# Mutating a minibinder against an Rrf2 family protein

The target was an Rrf2 family protein from Alphaproteobacteria: MLKVNKLTDYAVVVLCDLLRGDRLRSAADLSQSSGVPLPTVSKILKQLARTGILQSARGVNGGYGFGRPPAEISMAEVIEALEGPIAVTGCVEDSGESCEFIHQCPMSGHWNAVNVAIRQSLDGVRLIEMLPEARFMDPDDLNRVIAERHAAAMQA

The starting design was a 94-residue minibinder: GEELSEEEIIEVIEILAELIKEAYEDFLDVLDEIYQYEAGPDNEDDDDEDRKFYQYNYRQLYSYWIRLRILFIALRKLRRQLSSSSSSKRRHHH

Predicted complex (target, then binder):
Amino acid sequence: MLKVNKLTDYAVVVLCDLLRGDRLRSAADLSQSSGVPLPTVSKILKQLARTGILQSARGVNGGYGFGRPPAEISMAEVIEALEGPIAVTGCVEDSGESCEFIHQCPMSGHWNAVNVAIRQSLDGVRLIEMLPEARFMDPDDLNRVIAERHAAAMQA
Amino acid sequence: GEELSEEEIIEVIEILAELIKEAYEDFLDVLDEIYQYEAGPDNEDDDDEDRKFYQYNYRQLYSYWIRLRILFIALRKLRRQLSSSSSSKRRHHH
Repeated sequence: MLKVNKLTDYAVVVLCDLLRGDRLRSAADLSQSSGVPLPTVSKILKQLARTGILQSARGVNGGYGFGRPPAEISMAEVIEALEGPIAVTGCVEDSGESCEFIHQCPMSGHWNAVNVAIRQSLDGVRLIEMLPEARFMDPDDLNRVIAERHAAAMQA
Repeated sequence: GEELSEEEIIEVIEILAELIKEAYEDFLDVLDEIYQYEAGPDNEDDDDEDRKFYQYNYRQLYSYWIRLRILFIALRKLRRQLSSSSSSKRRHHH
């Protein structure tokens, strides 16, 4: 089941738009700038806010911002917030309908180890690396710029 | 987390490579849809249909490009992990 579905792909687009700004953003603003339909953006923002990846604030200057330092957010966390546990097969303990006799399957422990390994590799991918401009920036400069934007958004 | 064996790392690399191939094929399918739409006969006066088509298909194209970036970054980092492991084994030869 490790197929990154379109919800996660759209979420990266929206989150990259959010990373570029220094203010809280409304779902309508993010929909306009990202080109992702408003219902999809609203769903993404709500789901990410439930996990603390994003936070929302009410008021004239309200909207969505990051709930934690953006440089600390991994792609594994984003995927899991939107799609549930990362897995490549249906023949694991949590998907018993796919394999009726899972403990009789000689490969069941192997697929659990593989799923853990895939999650670890995705956990090593930082959200901020998904910015197209990230590959042209020194990592320390990228981290500093992103942290400054986040701090500015939280002061509003 | 427990460190992965070299064999586990190689298997994950192979799985990531297959996922990349699948995402790349999906990306090419979207490009082909765009090409076929542009090569089709007269659609000059239907601006709303054109706008909806391009909005949808360019968004799909960008979405698959994002997926490829996630997978390539993960693969690259995992290959670096394998190289470090192999170097350690070579230095430990007798």

The binder's second helix ran from target D9 and Y10, across hydrophobic V12, V13, M75 and M130, to E129. Its first helix rested on target H110, V114, A117 and I118.

All structures and outcomes below were computed, and nothing was measured. Mutations always refer to the binder, and each variant was compared with the current lead, initially the starting design.

## W65->Y/A74->N

W65->Y/A74->N gave a predicted loss, and the complex could not be modelled reliably. Binder W65 had made no consistent contact, whereas A74 had rested against target S121. A larger, polar asparagine may have fitted poorly there, although neither mutation was tested alone.

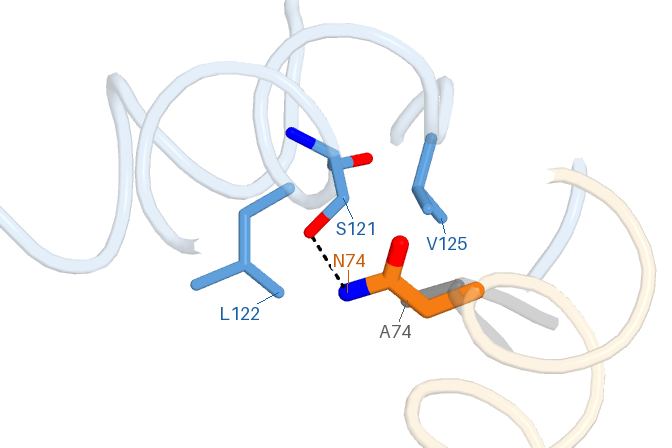
A74->N near target S121, L122 and V125, with the old side chain gray, the new one orange and target residues blue. In every panel, a dashed line is a polar contact in that particular model; the text counts only contacts that most of the models share.

## E11->W/R67->N/R69->I

With E11->W/R67->N/R69->I, computed binding fell sharply, leaving no trustworthy structure. Binder E11 had hydrogen-bonded to target H110, R67 to the backbone of target V4, and R69 to that of target E129. R67 had also formed a salt bridge with target D9. Replacing these long, charged side chains together probably removed too much polar anchoring.

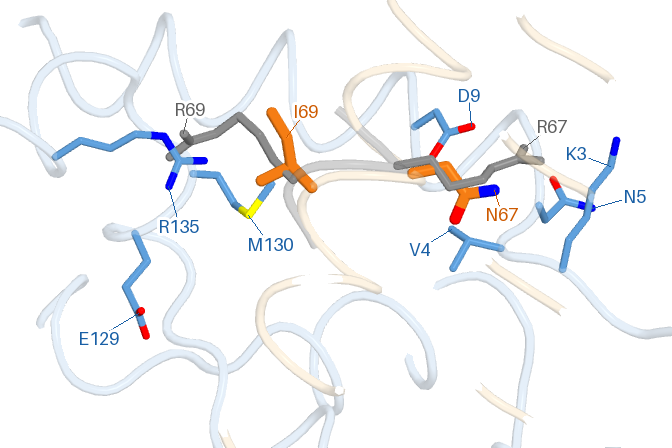
R67->N/R69->I with target V4, D9, E129, M130 and R135.

## E8->V/Y62->L/K77->N

E8->V/Y62->L/K77->N produced a predicted gain and became the current lead. Binder E8 had only grazed target A113, but valine packed against both A113 and V114, a plausible benefit of matching nonpolar surfaces. Leucine kept the tyrosine's contact with target V13. Asparagine gave up the lysine's salt bridge to target E129 while preserving a hydrogen bond to the target G124 backbone.

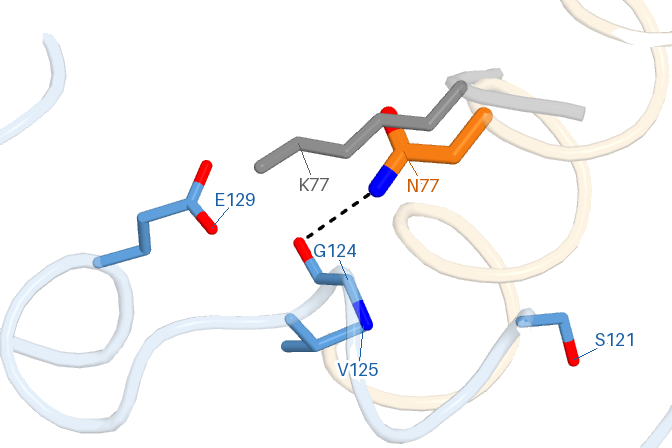
K77->N with target S121, G124, V125 and E129.

## R59->M/R67->K

R59->M/R67->K left computed binding about level and was not adopted. Methionine still lay against target Y10 but lost the arginine's hydrogen bond to the target G35 backbone. Lysine retained the salt bridge to target D9 and the bond to the target V4 backbone, suggesting that either positive side chain could serve here.

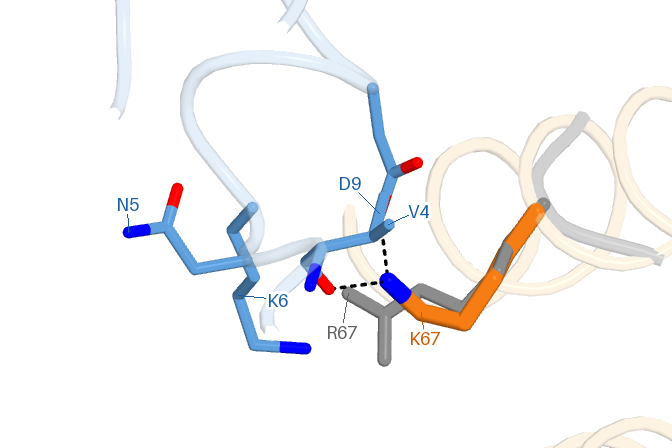
R67->K with target V4, N5, K6 and D9.

## I70->V/N77->K

I70->V/N77->K was computed to be unfavorable. Valine touched the same target methionines, M75 and M130, but with one carbon fewer it may have filled the space less well. Lysine restored the salt bridge to target E129, yet the lead stood: an added ion pair did not guarantee a predicted gain.

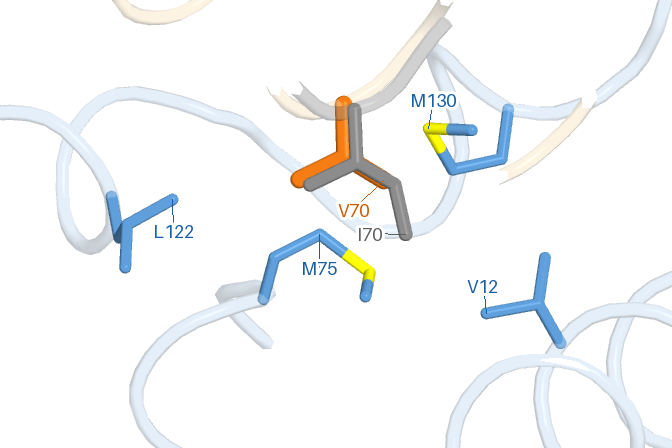
I70->V with target V12, M75, L122 and M130.

## L4->Y/S63->K/A74->L

A large predicted loss followed L4->Y/S63->K/A74->L, and the binder could no longer be placed with confidence. Binder L4 had packed on target A117, S63 had hydrogen-bonded to target D9, and A74 had met target S121. Every replacement was bulkier, so crowding was a plausible cause.

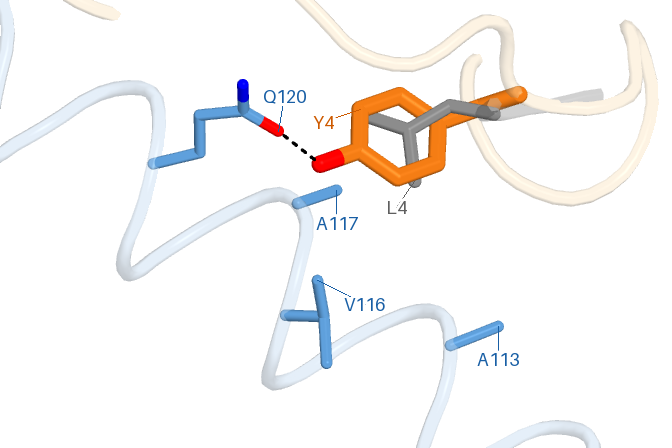
L4->Y with target A113, V116, A117 and Q120.

## E2->Q/R59->S

E2->Q/R59->S was computed to be roughly neutral and was set aside. Binder E2 had merely brushed target Q120, and glutamine made no lasting contact. Serine lost the arginine's contacts with target Y10, G35 and P37. Together with the earlier methionine, this suggested that binder R59 contributed little despite its reach.

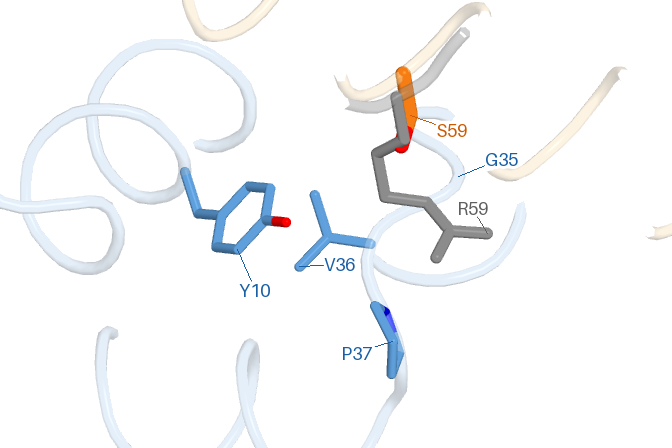
R59->S with target Y10, G35, V36 and P37.

## L16->R/S63->R/A74->T

Computed binding dropped steeply with L16->R/S63->R/A74->T, and no dependable complex emerged. Binder L16 had lain at the edge of target S121, so arginine brought charge near a largely nonpolar groove. The small S63, beside target D9 and Y10, and A74, against target S121, were again enlarged. Either could have obstructed close approach of the helix.

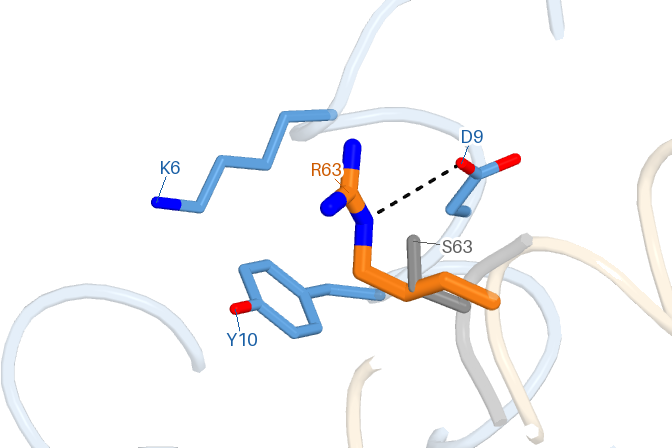
S63->R with target K6, D9 and Y10.

## V12->A/I66->Y

V12->A/I66->Y brought a large predicted gain and became the current lead. Binder I66 had touched only target V12, whereas tyrosine spread across target V12, V13, C16 and M130. The alanine at binder position 12 kept target I118 but released V114 and A117. Binder N77 and L78 gained contacts with target S121 and A117, respectively, while binder S63 lost its hydrogen bond to target D9.

The ring probably filled underused hydrophobic space, and the alanine may have let the helices settle, but their contributions were not separated.

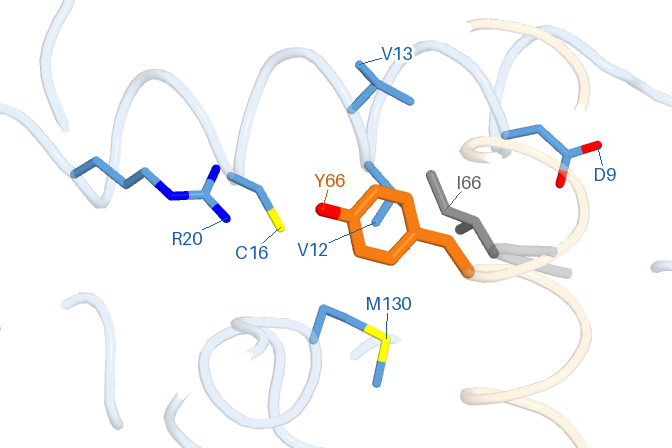
I66->Y with target V12, V13, C16 and M130.

## A23->T/Q60->K/S63->A

A23->T/Q60->K/S63->A made little predicted difference, so the lead was retained. Binder position 23 stayed off the interface, and lysine lost the glutamine's hydrogen bond to target Y10. Alanine packed against target D9 and Y10, suggesting that in this lead small size mattered more at binder position 63 than a hydroxyl group.

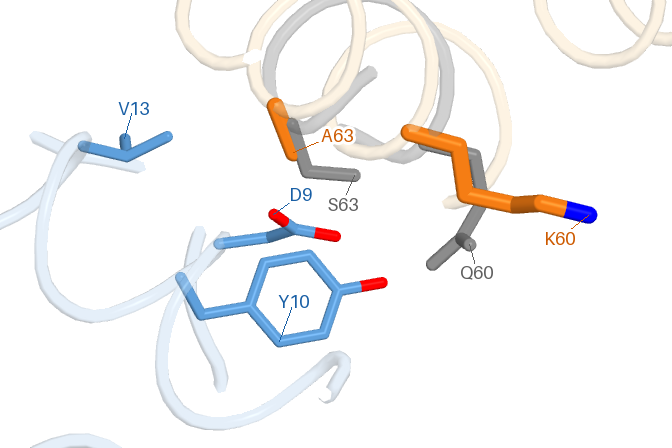
S63->A/Q60->K with target D9, Y10 and V13, the old binder superimposed on the new pose.

## Y24->E/R69->E/I73->L

Computed binding went up with Y24->E/R69->E/I73->L, which became the current lead. Binder R69 had sat near the like-charged target R135, whereas glutamate formed a salt bridge with target R149. Binder E24 hydrogen-bonded to target H150, where tyrosine had made no stable contact, and leucine kept the isoleucine's packing on target V125 and E129.

The pose also shifted, bringing binder F27 onto target L142 and N143, and binder L31 onto target P139. Better charge matching may have helped engage the target's C-terminal region.

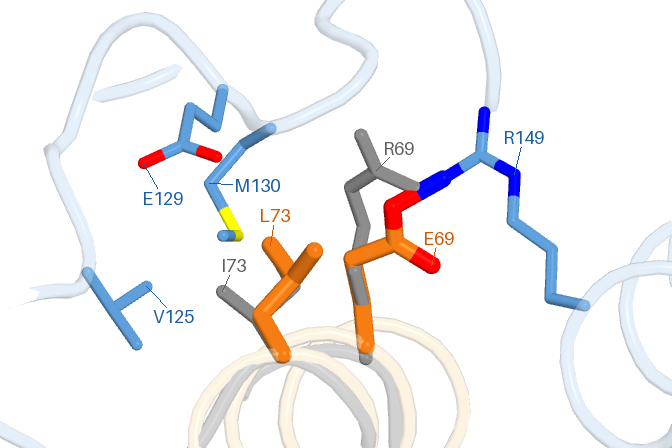
R69->E/I73->L with target V125, E129, M130 and R149, the old binder superimposed on the new pose.

## V8->W/E24->N/L73->R

V8->W/E24->N/L73->R resulted in a predicted loss and was dropped. Tryptophan exchanged contact with target V114 for H110, and asparagine lost the bond to target H150. Arginine paired with target E129 but approached the positive target R135. Binder F27 and L31 also lost their new packing, which may have outweighed the added charge pairing.

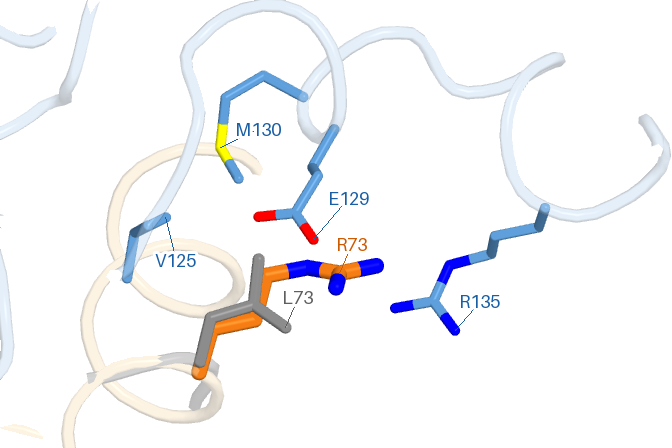
L73->R with target V125, E129, M130 and R135.

## E69->Y/R76->Y

For E69->Y/R76->Y, computed binding went down. Binder position 76 made no persistent contact either way, making position 69 the likelier cause. Tyrosine there still touched target M130 but could not form the salt bridge to target R149. Binder E24 lost target H150, and binder F27 lost target L142 and N143, as though the ion pair had helped hold that region.

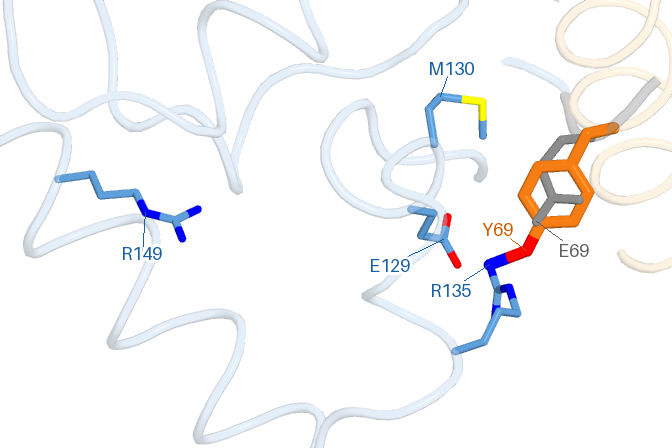
E69->Y with target E129, M130, R135 and R149.

## E11->R/R67->P/R76->N

E11->R/R67->P/R76->N was computed to be unfavorable. Arginine at binder position 11 kept target V114 but lost W111, and position 76 remained out of contact. Proline still touched target V4 and D9, but without the arginine's backbone hydrogen bond or salt bridge. Lacking an amide hydrogen, it may also have disturbed the binder's helix.

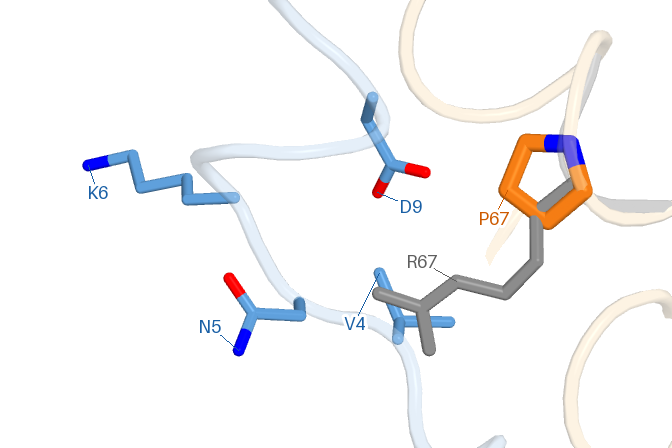
R67->P with target V4, N5, K6 and D9.

## E7->A/L16->F

E7->A/L16->F left computed binding essentially unchanged and was not kept. Binder position 7 stayed clear of the target. Phenylalanine packed on target I118 and L122 where leucine had made only glancing contact, but binder A12 lost target I118, so one contact may simply have replaced another.

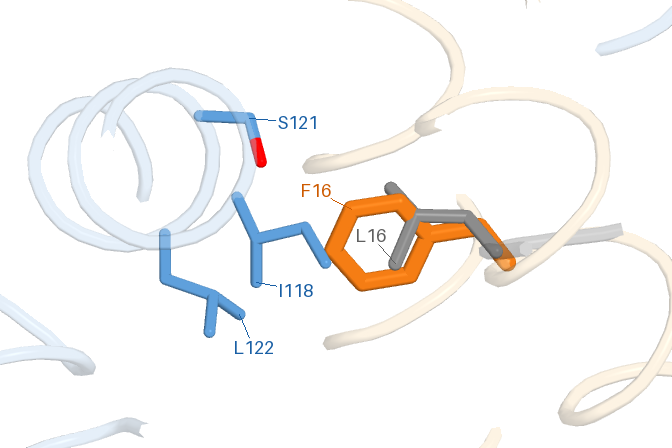
L16->F with target I118, S121 and L122.

## The final design

The best design carried E8->V/V12->A/Y24->E/Y62->L/I66->Y/R69->E/I73->L/K77->N. It showed a large predicted gain over the start, with a confidently modelled interface.

Its sequence was: GEELSEEVIIEAIEILAELIKEAEEDFLDVLDEIYQYEAGPDNEDDDDEDRKFYQYNYRQLLSYWYRLEILFLALRNLRRQLSSSSSSKRRHHH

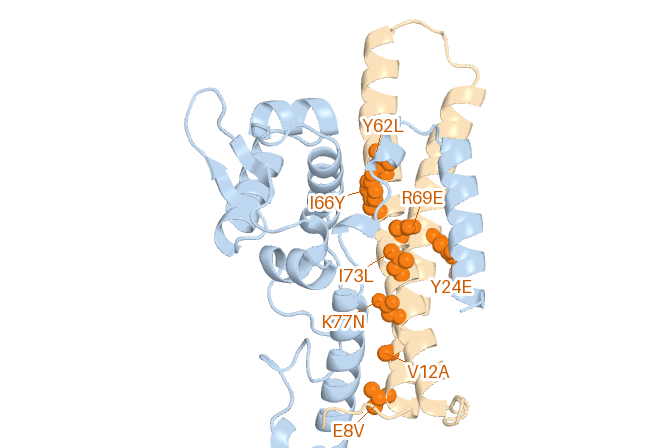
The final complex, with the target pale blue, the binder pale orange and side chains that differ from the start as orange spheres.

## What the target wants from a binder

The predictions favored a hydrophobic core, with an aromatic ring at binder position 66 across target V12, V13, C16 and M130, and isoleucine at 70 against target M75 and M130. Binder V8 and A12 suited the target helix bearing A113, V114 and I118. In the final model, binder F27, Y58, W65 and F72 extended the packing along the target's C-terminal region.

Around this core, the favored polar residues were arginine or lysine at binder position 67 for target D9, glutamate at 69 for target R149, glutamate at 24 for target H150, and asparagine at 77 for the backbone of target S121 and G124. Binder positions 59 and 60 appeared more tolerant.

The predictions argued for keeping binder positions 63 and 74 small, since every variant that enlarged either lost a reliable pose. They also argued against losing the positive charge at binder position 67 or placing one near target R135. Because mutations always came in groups, each of these preferences remained an inference.